Single and paired edits to a nanobody modelled against RecX

A phenylalanine on one of the helices of bacterial RecX is the landmark of the site considered here. Leucine and isoleucine side chains extend the nonpolar surface around it, and arginines and aspartates lie along its borders. The binder is a nanobody of 121 residues. Every structure and effect described below comes from prediction, and no binding has been measured.

The RecX target sequence is MARIMELGYLDDAEYTLRRARLLAERGYGDFSIESSLEGLGLPAQMIYDALMKIREEFAEENRIAMLMEKRDGTNRQKMIRFLAGRGFPFDKILNVMGGDD

The starting nanobody sequence is QVQLQESGGGLVQAGGSLRLSCTYSGQTSDILLLGWFRQAPGKERETVATILVSDGLTQYADAVKGRFTISRDNAKDTVYLEMNSLKPEDTAVYYCASITYTPSRGVRYNWGQGTQVTVSS

Folding the sequences together gives this model.
């Protein structure tokens, strides 16, 4: 019984990570990824662990920068609104926007 | 520049409520975001809640979700933080800030002086 329950938990953790990775690759921020995974009923600790790993693989700042490059010419208020709607935190959006090279 | 003045801080028991107010004035047309931030002794300042000026979209720190509400009254040039179910770990100096952007200066924060919130256990 305990061994079967452990294997089921590992399957859920693997699913959570794969789902999080897919959403990050589609250009979603961690707020949106977390909300999506919570909506599937996944445990909070699995979601936390998956998001930590995804941040190491594809930091939100890099996702933001790539989206901003694709949408060159969008005014700043519309860009902030778009990125926030993708689930990115305002402080990271501002950091990418206002950072000097 | 933008001037900001906070009020409404004080001492409250755990489980209690406070409402912070922040009036802002000056060159407000370049403001993108308004927000509440906090700094506890020996810790770095952290974001509590922010509101996008253009359409009112809000974001909250995980630690305050469901307990705190940011809101804005455009007629009074005032932003509020409604704090409910307060905990001792909410004890901090709370700052109001405006975030502006111009091509010549980039992103700029303008800070109020802060208001102390103390939550006793």
């Amino acid at each position: 019984m305990a061994r079967i329950m452990e294997l089921g938990y590992l399957d859920d953790a693997e699913y959570t990570l794969r789902r999080a990775r897919l959403l990050a690759e589609r250009g979603y921020g961690d707020f949106s990824i977390e909300s999506s995974l919570e909506g599937l009923g996944l445990p909070a600790q699995m979601i936390y662990d998956a998001l930590m790993k995804i941040r190491e693989e594809f930091a939100e700042e890099n996702r933001i920068a790539m989206l901003m490059e694709k949408r060159d010419g969008t005014n700043r208020q519309k860009m902030i609104r778009f990125l926030a709607g993708r689930g990115f935190p305002f402080d990271k959006i501002l950091n990418v926007m206002g950072g000097d090279d | 520049q933008v001037q900001l003045q906070e009020s409404g801080g004080g001492l409250v028991q755990a489980g209690g409520s406070l409402r912070l107010s922040c009036t802002y004035s000056g060159q407000t047309s370049d403001i993108l975001l308004l927000g509440w931030f906090r700094q506890a002794p020996g810790k770095e300042r952290e974001t509590v809640a922010t509101i996008l000026v253009s359409d009112g979209l809000t974001q909250y720190a995980d630690a305050v979700k469901g307990r705190f509400t940011i809101s804005r009254d455009n007629a009074k040039d005032t932003v509020y933080l409604e704090m409910n179910s307060l905990k001792p770990e909410d004890t901090a100096v709370y700052y109001c800030a405006s975030i502006t952007y111009t091509p010549s200066r980039g992103v700029r924060y303008n800070w109020g002086q802060g208001t102390q919130v103390t939550v006793s256990s």

Residues are numbered sequentially along each chain, without an antibody numbering scheme. In the starting model, the binder's Leu33, Thr50, Leu57 and Gln59 gather around the target's Phe90. The binder's Leu32 rests on the target's Gln77 and Ile80, its Asp55 pairs with the target's Arg81, and its CDR3 loop reaches the target's Arg76 and Leu94. Each design is made by editing the running best, initially the starting nanobody, and is compared with it.

With glutamine in place of Tyr101 in CDR3, the first design is predicted to bind more tightly. Both side chains lie against the target's Arg76, so the visible differences are elsewhere. The binder's Leu33 now reaches the target's Ile80, Ser54 meets the target's Gln77, and the backbone of Thr102 hydrogen-bonds to the target's Arg76, while Val107 leaves the target's Gly98. A slimmer, flexible side chain may let the loops settle more closely. The edit is carried forward.

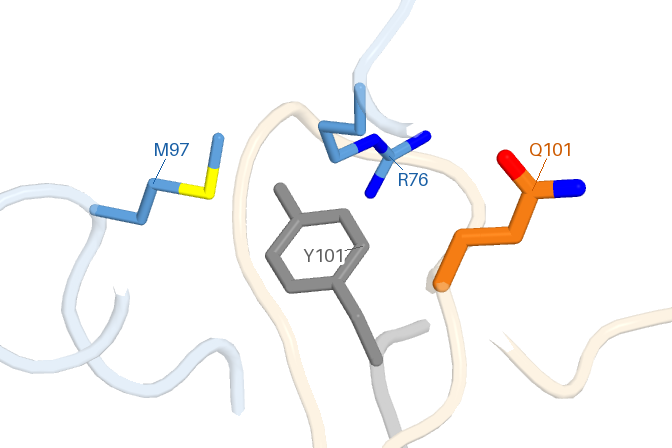
Glutamine (orange) in place of the binder's Tyr101 (gray), with the target's Arg76 and Met97 in blue. These views use one predicted model apiece and draw its polar contacts as dashes; some don't hold up in repeat predictions, and the text doesn't count them.

Histidine in place of Thr50 in CDR2 gives a predicted gain. Like the threonine, it touches the target's Phe90, and no new partner appears. A flat imidazole ring plausibly covers an aromatic side chain better than a short, branched threonine does. The running best now carries Gln101 and His50.

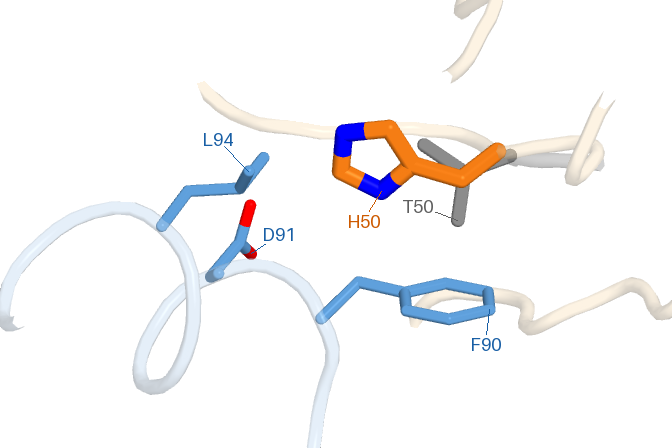
Histidine in place of Thr50, with the target's Phe90, Asp91 and Leu94.

Valine in place of Leu32 in CDR1, together with serine in place of Arg105 in CDR3, brings a large predicted loss. The leucine spans the target's Arg76, Gln77 and Ile80, whereas the valine only grazes the target's Leu94 in a shifted pose. The arginine forms a salt bridge with the target's Asp72 and a backbone hydrogen bond to its Arg76; the serine holds no lasting contact. Both edits remove interactions, so their shares of the loss cannot be separated.

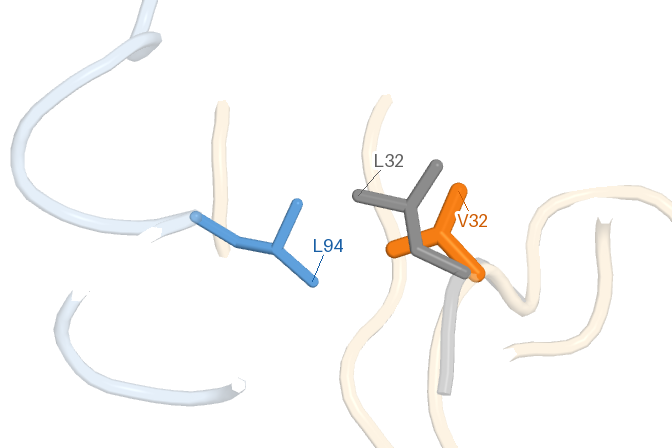
Valine in place of Leu32, with the target's Leu94 and the old binder laid onto the new pose.

Serine in place of Thr100 in CDR3 leaves predicted affinity about where it was. Neither residue stays in contact with the target, and the missing methyl group appears to matter little. The running best keeps threonine.

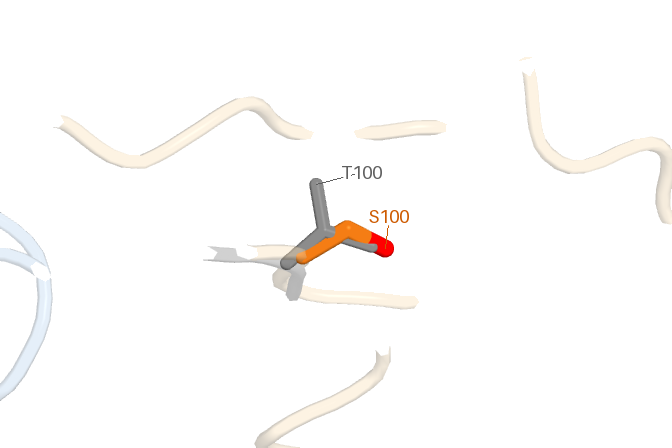
Serine in place of Thr100, with the old binder laid onto the new pose and no target residue near enough to draw.

The design with isoleucine in place of Leu32 and alanine in place of Pro103 in CDR3 is predicted to bind more weakly. Isoleucine keeps the leucine's partners on the target, Arg76, Gln77 and Ile80. Position 103 merely trades a faint touch on the target's Asp101 for one on its Arg76, and the binder's Thr102 gains a hydrogen bond to the target's Asp100. These contacts do not explain the loss, and both edits are dropped.

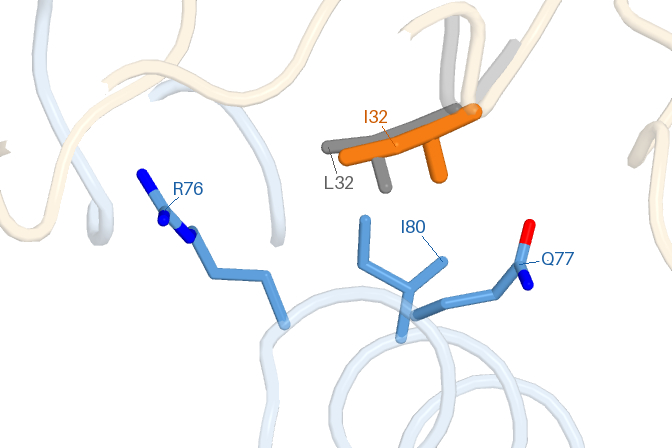
Isoleucine in place of Leu32, with the target's Arg76, Gln77 and Ile80.

Glycine in place of Ser104 in CDR3 makes no clear difference to predicted binding. The serine's backbone hydrogen bond to the target's Arg76 disappears and the pose moves. The binder's Leu32 leaves the target's Gln77 and Ile80, while its Leu33 and Phe37 meet the target's Asp91 and its Glu44 pairs with the target's Arg55. The new contacts may offset the old, but the running best is unchanged.

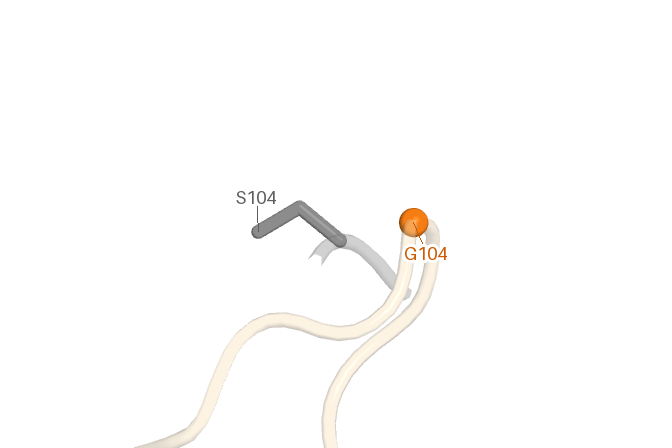
Glycine in place of Ser104, with the old binder laid onto the new pose and no target residue within drawing range.

With glutamate in place of Leu52 in CDR2 and tryptophan in place of Arg105, predicted affinity falls sharply. The model cannot place this nanobody reliably, so no new contacts can be read. In the running best, Leu52 lies along the target's Arg81 and Arg105 pairs with the target's Asp72. Glutamate might seem suited to an arginine, but it sacrifices a nonpolar contact, and tryptophan cannot form a salt bridge. Either edit or both could be responsible.

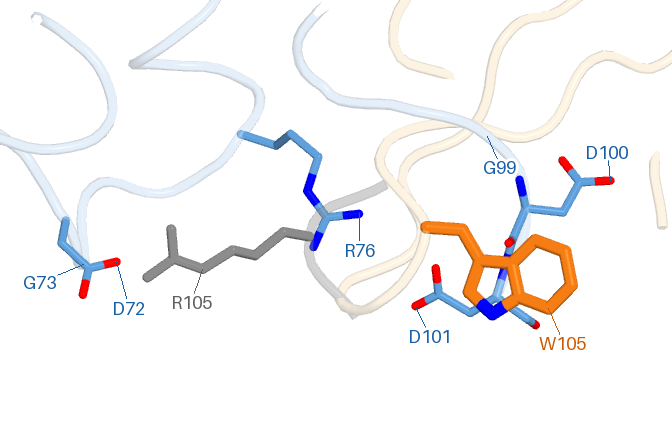
Tryptophan in place of Arg105, laid onto the earlier pose, with target residues including Asp72, Arg76, Asp100 and Asp101.

Proline in place of Thr102 and serine in place of Tyr109, both in CDR3, produce a large predicted loss. Proline keeps the backbone hydrogen bond to the target's Arg76 but lacks the threonine's hydrogen bond and packing with the target's Asp101. Serine touches the target's Leu94, which the tyrosine only brushes. The pose shifts, separating the binder's Leu33 from that leucine and its Thr47 from the target's Asp91, despite added contacts around the target's Phe90. Stiffening the loop and removing an aromatic residue could each alter its shape.

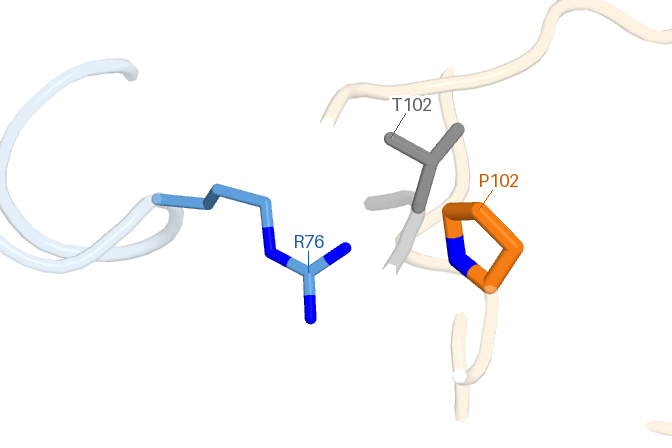
Proline in place of Thr102, with the target's Arg76 and the old binder laid onto the new pose.

For alanine in place of Thr102, the prediction is essentially unchanged. The threonine's contacts with the target's Arg76 and Asp101 vanish, the binder's Gln101 leaves that arginine, and the salt bridge from the binder's Arg105 to the target's Asp72 opens. These polar contacts seem individually dispensable, perhaps because water can readily replace them. The edit is not kept.

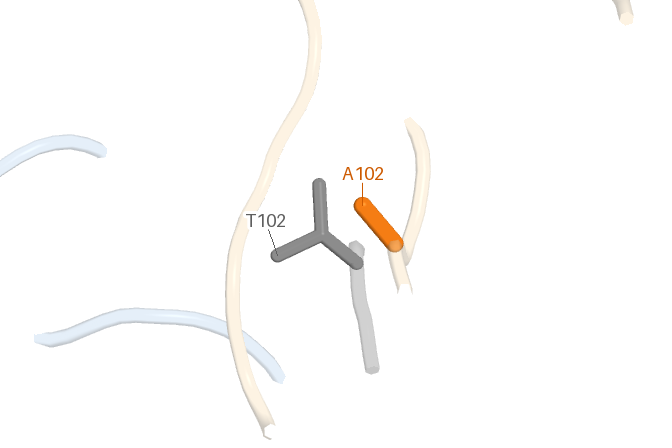
Alanine in place of Thr102, with the old binder laid onto the new pose and no target residue close enough to show.

Predicted affinity falls with glutamate in place of Arg105. The arginine's links to the target's Asp72 and Arg76 are gone, and glutamate finds no stable partner. The pose shifts, taking the binder's Leu33 off the target's Ile80 and its Leu52 off the target's Arg81. Since the preceding design loses the salt bridge without penalty, a likelier cause is a negative charge placed near the target's acidic loops, or a wider role for arginine in positioning CDR3.

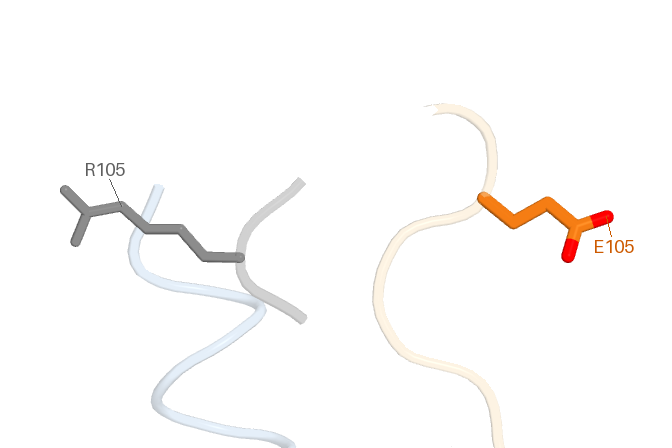
Glutamate in place of Arg105, with the old binder laid onto the new pose and no target residue near enough to appear.

Isoleucine in place of Leu32, this time alone, yields a predicted loss. It still touches the target's Gln77 and Ile80 but no longer its Arg76. This edit could therefore account for the loss seen when it accompanies alanine at 103. The Arg76 contact survives in that pairing, so the shared problem is more probably shape: isoleucine branches nearer the backbone than leucine and may fit less comfortably.

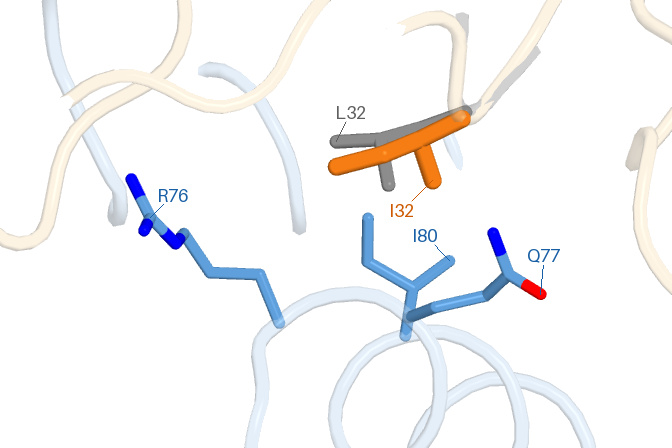
Isoleucine alone in place of Leu32, with the target's Arg76, Gln77 and Ile80.

Arginine in place of Gln59 in CDR2 is predicted to weaken binding. Glutamine hydrogen-bonds to the backbone of the target's Phe88 and Phe90 and lies against its Pro89 and Phe90. Arginine bonds to the backbone of the target's Ala84 and Phe88, giving up the Phe90 hydrogen bond and the Pro89 contact. An amide both donates and accepts hydrogen bonds, whereas arginine's longer side chain only donates, which may suit this stretch of backbone less well.

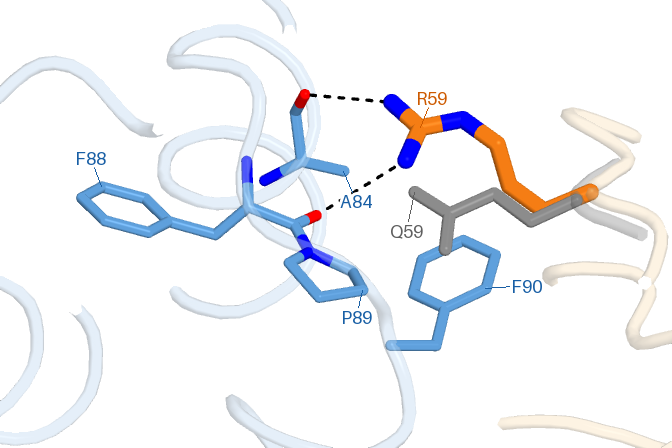
Arginine in place of Gln59, with the target's Ala84, Phe88, Pro89 and Phe90.

Putting phenylalanine in place of Ser54 in CDR2 leads to a predicted loss. The ring keeps the serine's contact with the target's Gln77 and adds its Ile80. However, the pose shifts, the binder's Leu32 loses both of those residues, and its Leu33 loses the isoleucine. The bulky ring appears to compete for surface that CDR1 already covers.

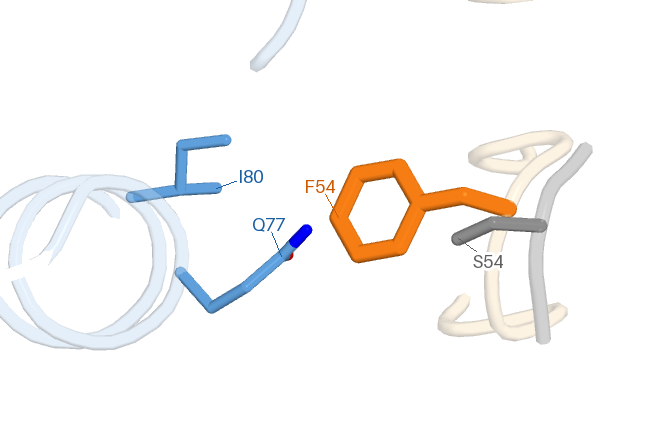
Phenylalanine in place of Ser54, with the target's Gln77 and Ile80 and the old binder laid onto the new pose.

A design with tyrosine in place of Gln59 is predicted to bind much more weakly. Tyrosine touches the target's Phe90 but makes neither of glutamine's hydrogen bonds to the target backbone and misses the target's Pro89. A new contact between the binder's Leu52 and the target's Ile80 does not compensate. Arginine retains some backbone bonding and costs less, which suggests that these hydrogen bonds are what position 59 chiefly supplies.

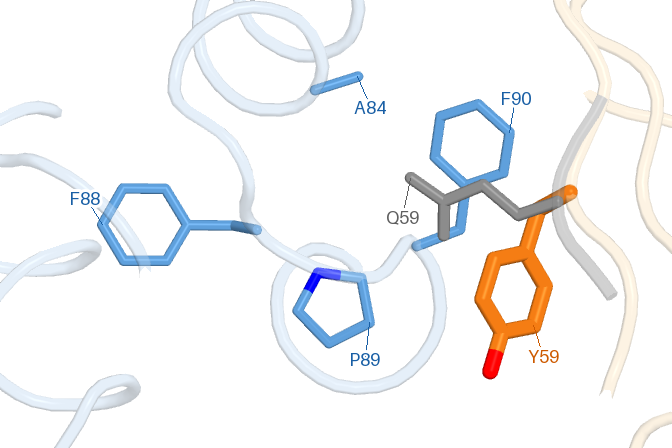
Tyrosine in place of Gln59, with the target's Ala84, Phe88, Pro89 and Phe90.

Threonine in place of Ser104 has no appreciable effect on predicted affinity. It preserves the backbone hydrogen bond to the target's Arg76 and adds a hydrogen bond and packing with the target's Asp101. That aspartate ends the target sequence and is probably mobile, so holding it may be worth little. Serine remains in the running best.

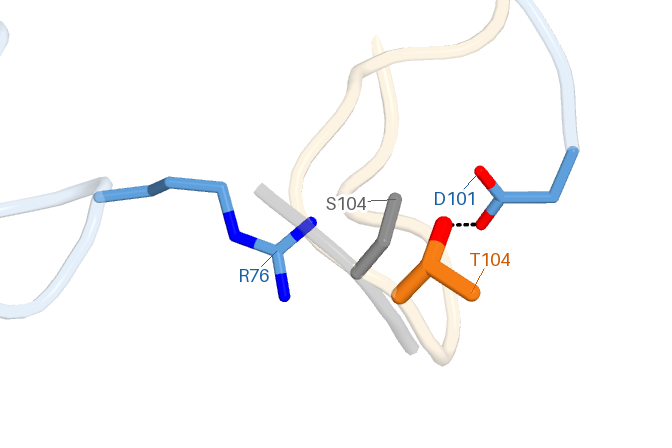
Threonine in place of Ser104, with the target's Arg76 and Asp101.

When tryptophan in place of Gln101 is combined with lysine in place of Thr102, predicted affinity falls. Tryptophan touches the target's Met97 as well as its Arg76, but lysine keeps none of the threonine's contacts. The binder also loses the contact of Leu33 with the target's Ile80 and that of Arg105 with the target's Asp72. Crowding by a large ring would fit the earlier advantage of glutamine over tyrosine, although the lysine may contribute.

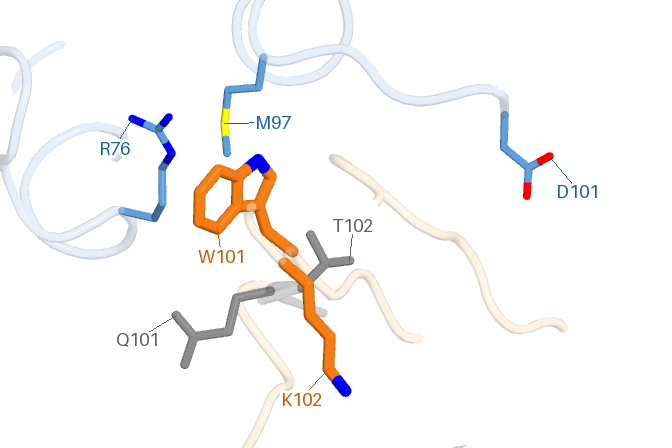
Tryptophan in place of Gln101 and lysine in place of Thr102, with the target's Arg76, Met97 and Asp101.

Glutamate in place of Leu32 results in a predicted loss. It forms a salt bridge with the target's Arg76 but abandons the leucine's packing across Arg76, Gln77 and Ile80 of the target. In the shifted pose, the binder's Thr47 also loses its hydrogen bond to the target's Asp91. A charge pair seems a poor exchange for a well-fitted nonpolar side chain here.

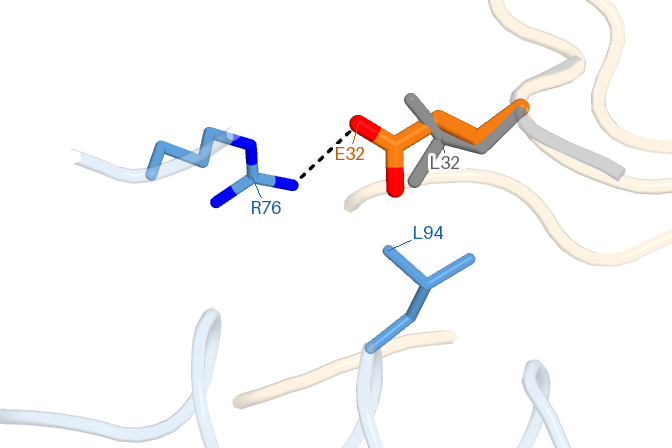
Glutamate in place of Leu32, with the target's Arg76 and Leu94 and the old binder laid onto the new pose.

With tryptophan in place of Ile99 in CDR3, the nanobody is predicted to bind more weakly. Both residues touch the target's Leu94, so the larger one gains no partner. Meanwhile the binder's Val107 comes away from that leucine and its Leu33 from the target's Ile80, suggesting that the ring pushes its neighbours aside.

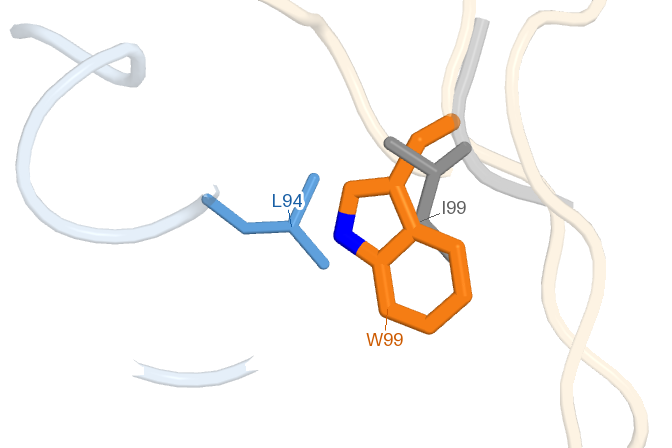
Tryptophan in place of Ile99, with the target's Leu94.

Methionine in place of Ile31 in CDR1, paired with valine in place of Ser104, gives a predicted gain. Methionine just brushes the target's Gln77, where isoleucine has no persistent contact. Valine keeps the backbone hydrogen bond to the target's Arg76, adds one to its Asp100 and rests against that aspartate, which the binder's Thr102 and Arg105 now also engage. Valine may steady the loop, but neither edit is tested alone, and Thr102 reaches the same aspartate in an earlier design with a predicted loss. Both edits enter the running best.

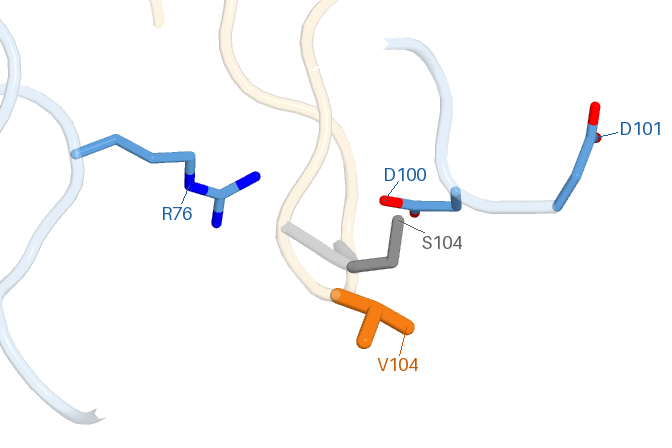
Valine in place of Ser104, with the target's Arg76, Asp100 and Asp101.

This design is the best overall, carrying Met31, His50, Gln101 and Val104. Its interface is modelled with confidence, and it is predicted to bind far more tightly than the starting nanobody.

Its sequence is QVQLQESGGGLVQAGGSLRLSCTYSGQTSDMLLLGWFRQAPGKERETVAHILVSDGLTQYADAVKGRFTISRDNAKDTVYLEMNSLKPEDTAVYYCASITQTPVRGVRYNWGQGTQVTVSS

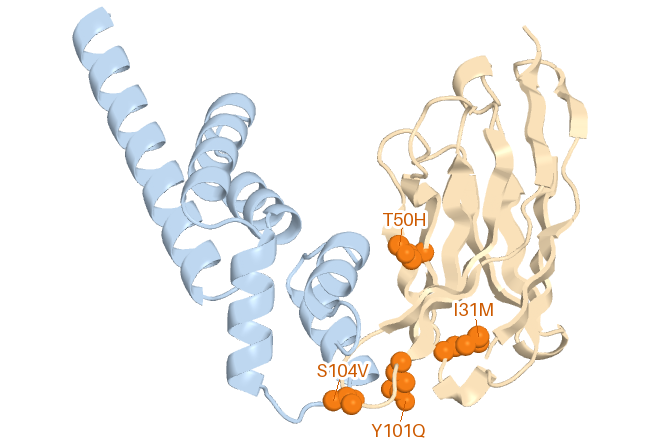
The whole final complex, with the target in pale blue, the binder in pale orange and the side chains that differ from the start as orange spheres.

The predictions favor a binder that covers the target's Phe90, Leu94 and Ile80 with closely fitted side chains of moderate size. Histidine at binder position 50 joins Leu33 and Leu57 around the target's Phe90, and Ile99 and Val107 cover the target's Leu94. Glutamine at 59 is preferred, apparently for its hydrogen bonds to the backbone of the target's Phe88 and Phe90, and leucine at 32 outperforms each alternative tried against the target's Arg76, Gln77 and Ile80. The binder's Leu52 and Asp55 at the target's Arg81, and Thr47 at its Asp91, persist in the final model, though none is edited alone.

Beside the target's Arg76 and acidic loops, the predictions favor glutamine at 101, arginine at 105 and a CDR3 backbone able to form hydrogen bonds, with valine at 104 supported only alongside methionine at 31. Positions 100, 102 and 104 tolerate smaller side chains. The predictions disfavor large aromatic residues at 54, 59, 99 and 101, negative charge at 32 and 105, and added contacts that displace the packing already in place.